# Side-chain swaps in a minibinder against a DUF6894 protein

The target is a DUF6894 domain-containing protein from Mesorhizobium.

Target sequence: MSNYRFEVIRNGQWLGDAWVDLGSLSEMRREALKALHDIAVDEMASSDLDETVTVSVHDEVGRPVYSATLSVSQTLPAIHHVGR

Starting binder sequence: SELSEEELVEVFREHAERALRAEDPEEQAAVLRRARRRVRSRASSRRARRMRRRVRREEPELLEAVERRARSLPPGSAHFRLIILIFLQWVRQ

A model of the two together, with the target as the first chain:
């Protein structure tokens, strides 16, 4: 088990963090990607703007050990049909 | 949106209590994500901010209980713990 700090940034804004104990680097990466997926979907569904969400992971002494980013460019109709 | 501040506080209270009853970390996270989505879709940003301020004032023990439960989740639930703690930070901002 190792202790990791997971941190979430959306469009450059810090959303929060959490410390978690995980048994391997593979498990850490999997959990980071699951969190990124869920948070990005929530933020994108509630926004008309381009969204960038990053999950960053640091070890217990503050060294970066993983980072993953999901970016979406969205085109939403204002009044009319979206182009084909 | 059509929800009043009082109705929004009740949405929070109902979902937080349901999250505390859930044994499955995935359900705990999903319930709280649903609560945030309802508040964001049924209220202006200003009314949502007033609701969050009221929750902080009137339900500090409920917020602490949700946080305590999230921090006690097993290690294999790390992304659900993160999602719940981010929800709490949203309420506290």
């Amino acid at each position: 088990m190792s202790n990791y700090r997971f941190e979430v940034i959306r469009n450059g804004q810090w959303l929060g963090d959490a410390w978690v104990d995980l048994g391997s680097l593979s498990e850490m990466r999997r959990e980071a990607l699951k969190a990124l997926h869920d948070i990005a979907v929530d933020e994108m569904a509630s926004s008309d703007l381009d969204e960038t969400v990053t999950v960053s992971v640091h070890d217990e002494v503050g060294r970066p050990v993983y980072s993953a980013t999901l970016s979406v460019s969205q085109t939403l109709p204002a009044i009319h049909h979206v182009g084909r | 949106s059509e929800l009043s501040e009082e109705e929004l506080v009740e949405v929070f209270r109902e979902h937080a209590e349901r999250a505390l009853r859930a044994e499955d970390p995935e359900e705990q996270a999903a319930v709280l994500r649903r609560a945030r989505r309802r508040v964001r879709s049924r209220a202006s940003s200003r009314r949502a901010r007033r609701m969050r301020r009221r929750v902080r004032r009137e339900e500090p023990e409920l917020l602490e209980a949700v946080e305590r439960r999230a921090r006690s989740l097993p290690p294999g639930s790390a992304h659900f713990r993160l999602i719940i703690l981010i929800f709490l930070q949203w309420v506290r901002q």

All structures and binding outcomes described here are computed predictions, and none has been measured.

## R33N and Q89Y

The mutant carrying R33N and Q89Y is predicted to bind far more weakly than the starting binder, which remains the working design. Binder Arg33, in helix 2, forms salt bridges with target Asp38 and Asp42, which a short, neutral asparagine cannot replace. Binder Gln89, in helix 5, rests against target Trp14. The mutant cannot be placed reliably, so the effect of the larger tyrosine is unknown.

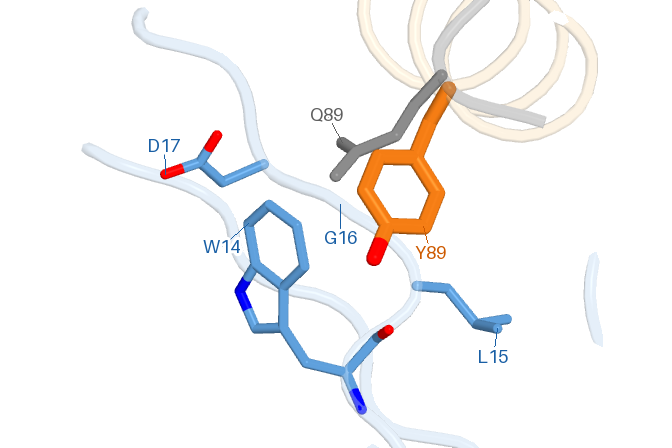
Q89Y laid onto the earlier pose near target Trp14 and Leu15, with the old side chain gray, the new one orange and target residues blue. These views use one predicted model apiece and draw its polar contacts as dashes; some don't hold up in repeat predictions, and the text doesn't count them.

## A78V and L82K

Together, A78V and L82K are predicted to be very harmful, and both are dropped. In helix 5, binder Ala78 fits against target Val20, Leu22 and Glu31, while binder Leu82 covers target Phe6, Val8, Asp17 and Ala18. The mutant's binding position is uncertain. Valine may crowd the first site, and lysine would bring a charge into the largely nonpolar second.

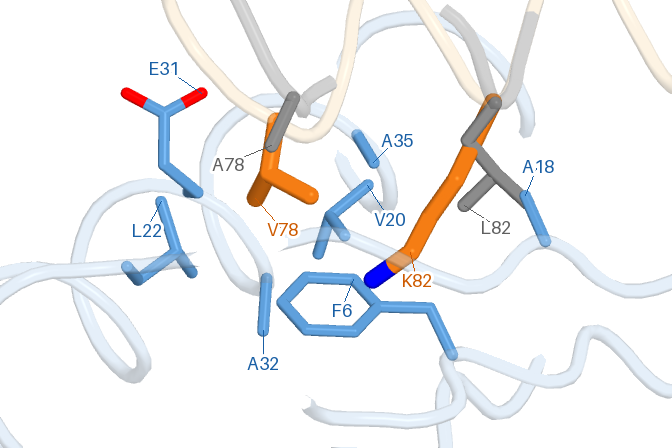
L82K and A78V laid onto the earlier pose, with target Phe6, Ala18, Val20 and Glu31.

## I83F and I86F

The I83F and I86F mutant scores far below the working design and is discarded. Binder Ile83 lies against target Asp38 and Ile39, and binder Ile86 against target Val8, Leu15 and Gly16. Phenylalanine keeps both positions hydrophobic but adds a rigid ring that may not fit. No dependable model of the complex emerges to confirm this.

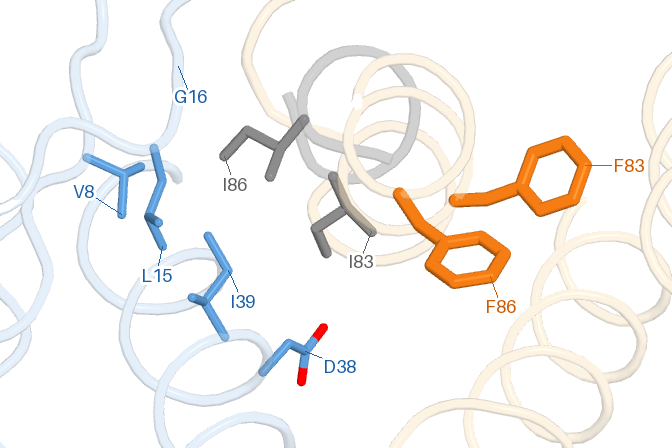
I86F and I83F laid onto the earlier pose, with target Val8, Leu15, Asp38 and Ile39.

## R69A, F80L, R81K and I83T

Combining R69A, F80L, R81K and I83T is predicted to be helpful, and this mutant becomes the working design. Binder Lys81 keeps the arginine's hydrogen bond to the backbone of target Trp19 and adds contact with target Val20. Binder Thr83 gives up the contacts with target Asp38 and Ile39, and Leu80 loses a marginal one with target Asp38. Position 69, in helix 4, stays clear of the target. The new lysine contact may contribute, but no swap is isolated.

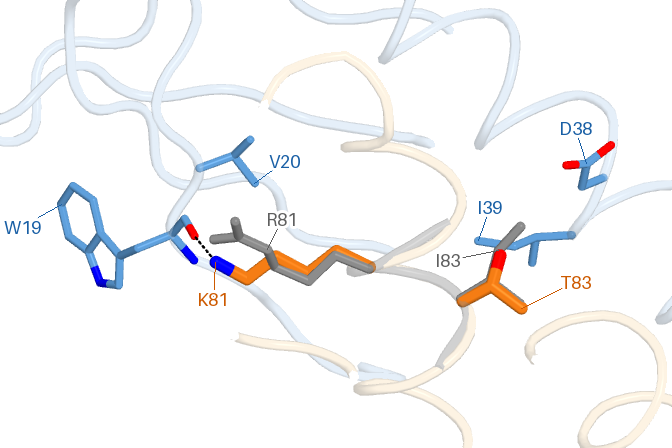
R81K and I83T with target Trp19, Val20, Asp38 and Ile39.

## R40E and L85K

With R40E and L85K, the binder is predicted to bind more tightly, and both swaps are carried forward. Binder Glu40 loses the arginine's salt bridge to target Glu43 and hydrogen bond to target Ser46, but also removes a positive charge near target Arg10. Binder Lys85 only grazes target Asp17 and Ala18, whereas leucine sat against Ala18. Since contacts are mostly lost, they explain the gain poorly, although a better charge match is possible.

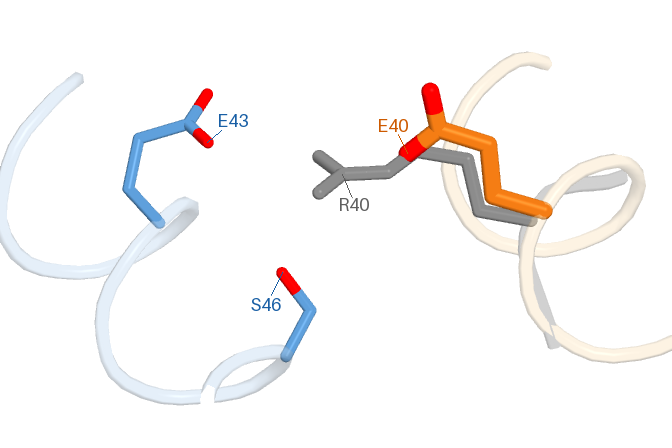
R40E with target Glu43 and Ser46.

## R36E and Q93K

The R36E and Q93K mutant scores below the working design and is not kept. Binder position 36 loses its salt bridge to target Glu43 and now carries the same charge as that residue, a plausible cause. The binder's terminal residue 93 only brushes target Gln13 in either form. Elsewhere, the hydrogen bond from binder Lys81 to the target Trp19 backbone disappears.

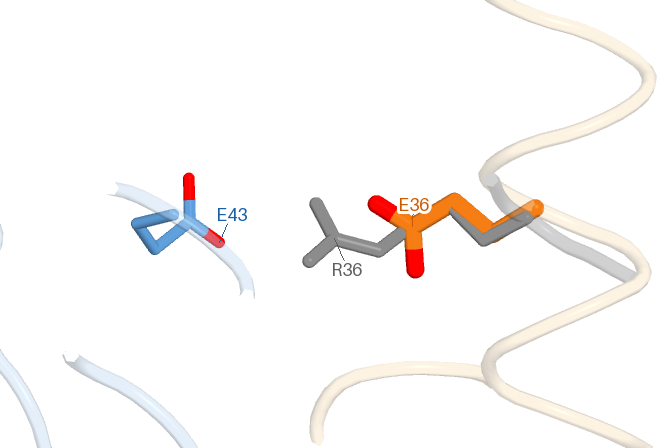
R36E with target Glu43.

## E14A, Q28A, T83S and I86F

Predicted binding is far weaker with E14A, Q28A, T83S and I86F, so the working design stands. Binder Glu14, Gln28 and Thr83 have no lasting contact with the target, whereas binder Ile86 sits among target Val8, Leu15 and Ile39. As with the earlier Phe86 mutant, the model finds no reliable binding position. This casts suspicion on the ring, although the other swaps could affect the binder's fold.

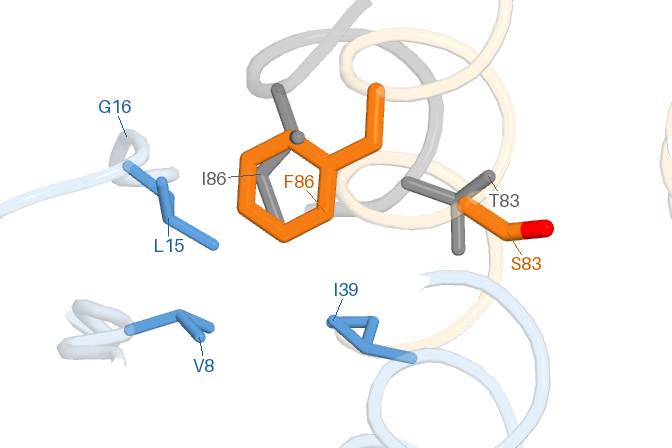
I86F and T83S with target Val8, Leu15, Gly16 and Ile39.

## A30R and E40R

The pair A30R and E40R is predicted to be very helpful and enters the working design. Restoring binder Arg40 recovers the salt bridge to target Glu43, despite the nearby target Arg10. Binder Arg30 makes no persistent contact, but adds positive charge to helix 2, which faces an acidic stretch of the target. Binder Lys85 also gains a hydrogen bond to the backbone of target Asp17. The result suggests that the earlier gain owed more to L85K than to R40E, though neither is tested alone.

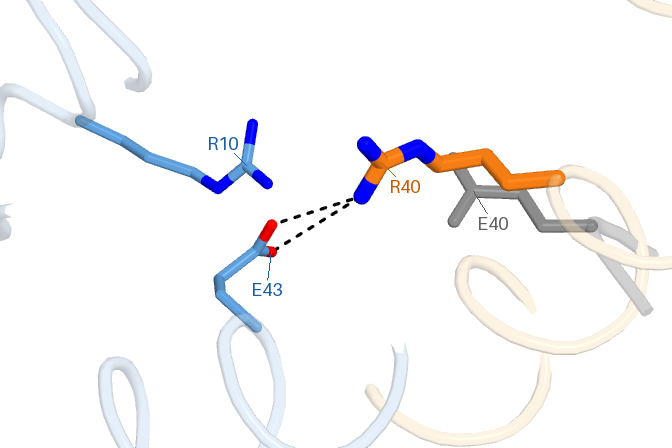
E40R with target Arg10 and Glu43.

## R37Q, A78V, L82I and I86T

The mutant with R37Q, A78V, L82I and I86T scores far below the working design and is set aside. Binder Gln37 trades the salt bridge with target Asp42 for contact with target Glu43 and a hydrogen bond to Ser46. Binder Val78 loses target Phe6 and a backbone hydrogen bond with Glu31, while reaching Leu22.

Binder Ile82 keeps target Phe6 and gains Ala35, but leaves Val8, Asp17 and Ala18. The polar binder Thr86 moves from target Val8, Leu15 and Ile39 to Gly16 and Asp17, and binder Lys81 loses its hold on target Ala18 and Trp19. Both charge pairing and nonpolar fit appear to suffer.

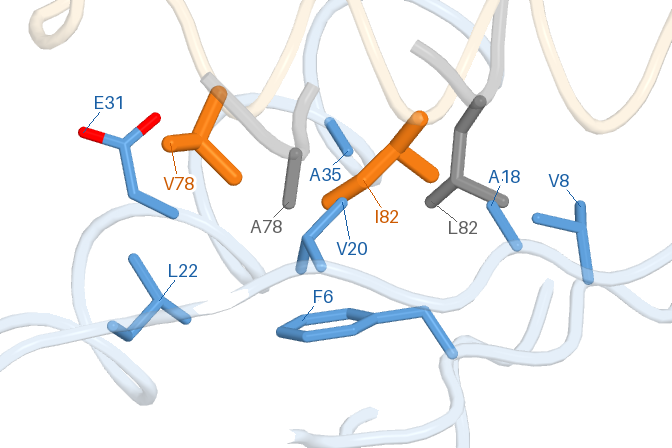
L82I and A78V with target Phe6, Val8, Val20 and Ala35.

## R37K and H79Q

Introducing R37K and H79Q is predicted to be harmful, and neither is retained. Binder Lys37 preserves the salt bridge to target Asp42. The greater change is in helix 5, where binder His79 hydrogen bonds to target Glu31 and lies against Lys34 and Ala35. Glutamine keeps Ala35 but bonds to target Asp38 instead. Binder Ala78 and Lys81 also lose some contact, and a new backbone bond between binder Gly76 and target Asp21 apparently does not compensate.

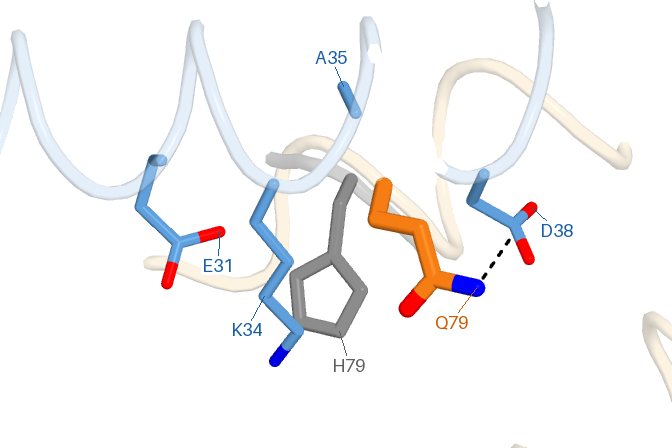
H79Q with target Glu31, Lys34, Ala35 and Asp38.

## R36K, R37M, K81R and K85H

This mutant, with R36K, R37M, K81R and K85H, is predicted to bind much more weakly and is rejected. Binder Lys36 still pairs with target Glu43, but neutral Met37 touches target Asp42 without a salt bridge. Binder Arg81 loses the hydrogen bond to the target Trp19 backbone. Binder His85 keeps the bond to the target Asp17 backbone and adds contact with Ala18. The lost polar interactions at positions 37 and 81 are plausible causes.

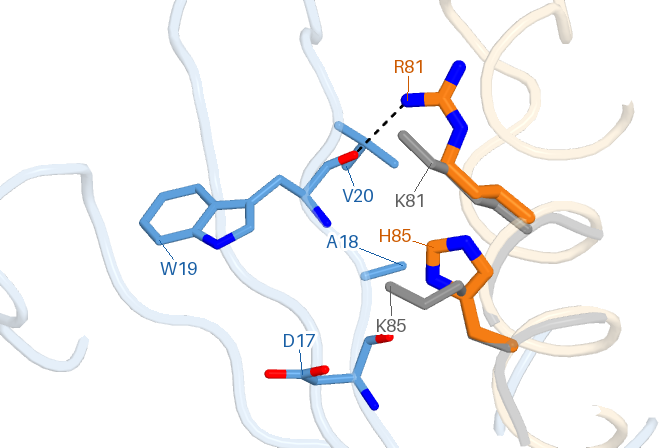
K81R and K85H with target Asp17, Ala18, Trp19 and Val20.

## K85H and I86V

The combination of K85H and I86V scores below the working design, which is unchanged. Binder His85 again bonds to the target Asp17 backbone and touches Ala18, but is likely to be mostly uncharged. Binder Val86, one carbon smaller than isoleucine, retains target Val8 and Leu15 but no longer reaches Ile39. The lost charge or the looser fit may outweigh new contacts from binder Ala78 and Lys81 to target Leu22 and Val20.

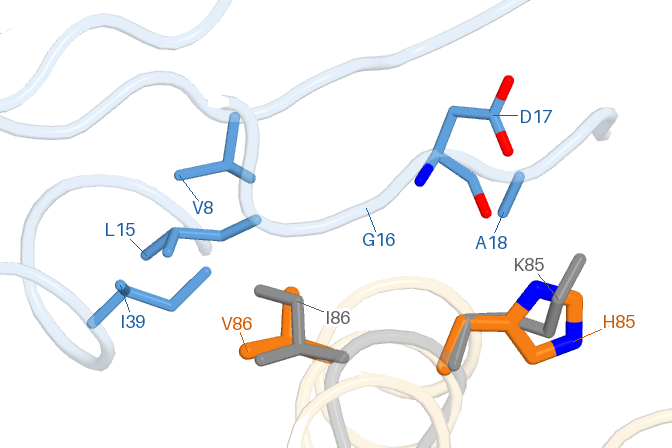
I86V and K85H with target Val8, Leu15, Asp17 and Ile39.

## A78W and L82W

Swapping in A78W and L82W is predicted to be very harmful, and the mutant is dropped. Binder Ala78 and Leu82 lie one turn apart and both meet target Phe6. Two tryptophans probably exceed the space there and prevent helix 5 from seating, although the modelled complex is too uncertain to show a specific clash.

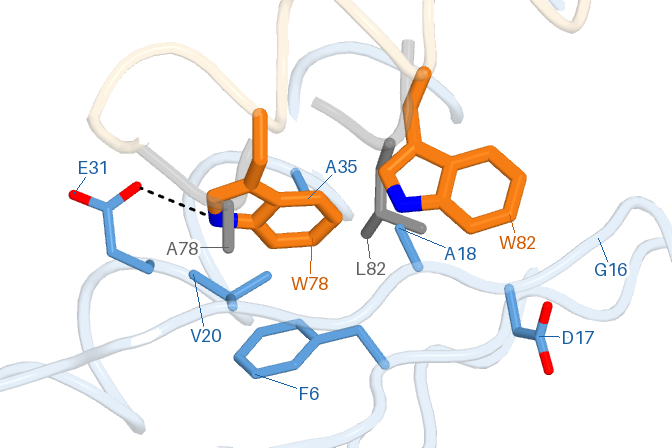
L82W and A78W with target Phe6, Ala18, Val20 and Glu31.

## R36G and K85R

Far weaker binding is predicted for R36G with K85R, and neither swap is kept. Binder Gly36 has no side chain to pair with target Glu43, and glycine may also destabilize helix 2. Binder Arg85 retains a positive charge but rests on target Ala18 without the hydrogen bond to the Asp17 backbone. A new contact between binder Pro75 and target Met1 seems to offer little in return.

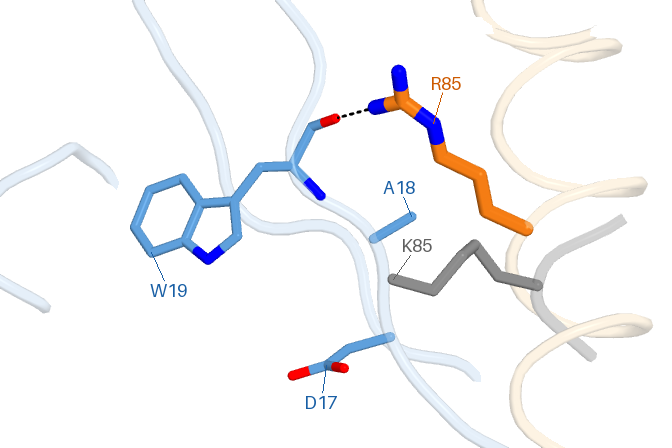
K85R with target Asp17, Ala18 and Trp19.

## R40I and K81E

The R40I and K81E mutant is predicted to bind more weakly and is not carried forward. Binder Ile40 forfeits the salt bridge with target Glu43. Binder Glu81 touches target Val20 in place of Ala18 and cannot donate a hydrogen bond to the Trp19 backbone, a bond that binder Lys85 takes over. Binder Ala78 also loses target Phe6, and binder Leu82 loses target Val8 and Asp17, suggesting that helix 5 sits less well.

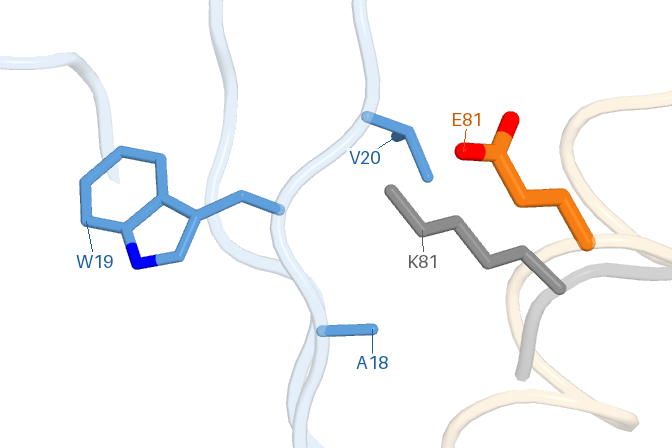
K81E with target Ala18, Trp19 and Val20.

## K81R and K85L

Reverting to the starting residues with K81R and K85L scores far below the working design, so both lysines stay. Binder Arg81 now only skims target Trp19, and binder Leu85 touches target Ala18 but has no side-chain donor for the Asp17 backbone. Both hydrogen bonds to this strand are lost, while nearby nonpolar contacts rearrange. Arginine did bond to Trp19 in the starting binder, so its fit seems to depend on context.

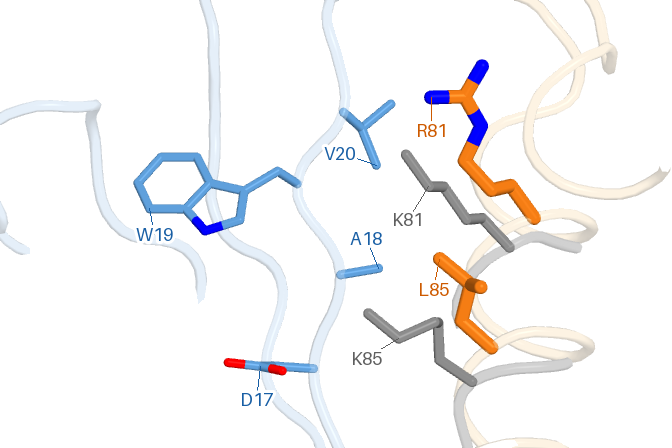
K81R and K85L with target Asp17, Ala18, Trp19 and Val20.

## S77L and I86F

Pairing S77L with I86F is predicted to be very harmful, and the working design is retained. The binder adopts a different pose. Its Phe86 lies on target Phe6, Ala18 and Val20, away from the isoleucine's site at Val8, Leu15 and Ile39. Binder loop residue 77 moves from the fringe of target Val20 and Glu31 to that of Glu43. Every Phe86 mutant fares poorly, consistent with a site too tight for the ring, though each carries other swaps.

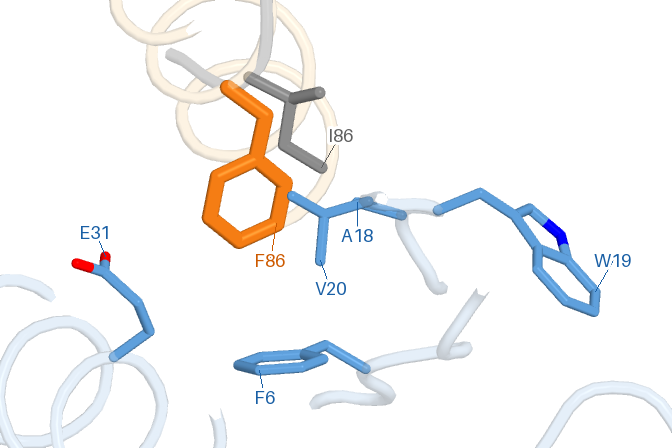
I86F with the old binder laid onto the new pose, near target Phe6, Ala18 and Val20.

## R36K and R37Y

The mutant with R36K and R37Y is predicted to bind far more weakly and is discarded. Binder Lys36 maintains the salt bridge to target Glu43, whereas binder Tyr37 leaves target Asp42 and lies against Ala45. Binder Arg40 gains a hydrogen bond to target Ser46. The missing Asp42 salt bridge is the likeliest cause, as in the Gln37 and Met37 mutants, although a cost from Lys36 cannot be excluded.

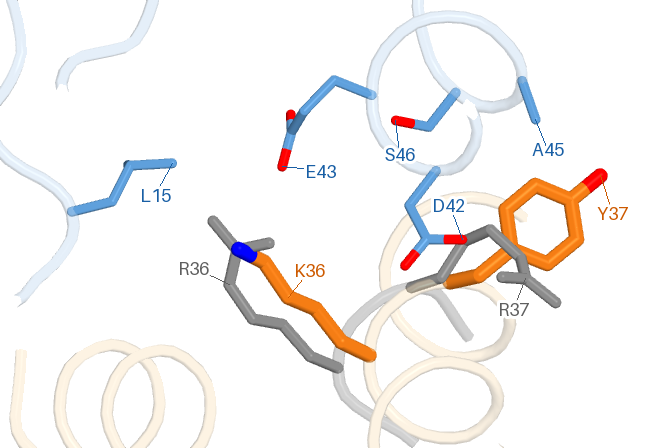
R37Y and R36K with target Asp42, Glu43 and Ala45.

## What the predictions favor

The best design overall is the working design reached with A30R and E40R. It differs from the start by A30R, R69A, F80L, R81K, I83T and L85K, has a confidently modelled interface, and is predicted to bind far more tightly.

Final binder sequence: SELSEEELVEVFREHAERALRAEDPEEQARVLRRARRRVRSRASSRRARRMRRRVRREEPELLEAVERAARSLPPGSAHLKLTIKIFLQWVRQ

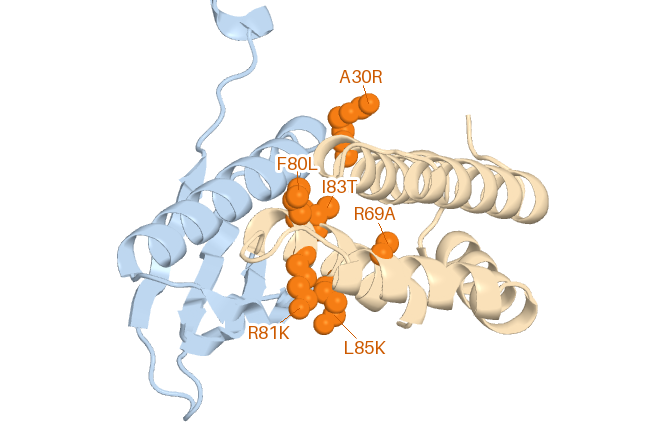
The whole final complex, with the target pale blue, the binder pale orange and side chains that differ from the start as orange spheres.

Because swaps are always combined, the preferences at single positions are inferences. Along binder helix 5, the predictions favor a close fit without extra bulk: small Ala78 against target Phe6, Val20 and Glu31, Leu82 over target Phe6 and Val8, and Ile86 spanning target Val8, Leu15 and Ile39. Binder His79 supplies hydrogen bonding to target Glu31, and Gln89 rests on target Trp14. Lysines at binder positions 81 and 85 are favored as donors to the backbone of target Trp19 and Asp17.

On binder helix 2, the predictions favor positive side chains facing the target's acidic helix. Binder Arg37 pairs with target Asp42, which Arg33 also touches, and binder Arg36 and Arg40 pair with target Glu43. The changes to avoid are loss of charge at binder positions 33, 36 and 37, larger residues at 78, charged, bulky or beta-branched replacements at 82, and aromatic or smaller residues at 86.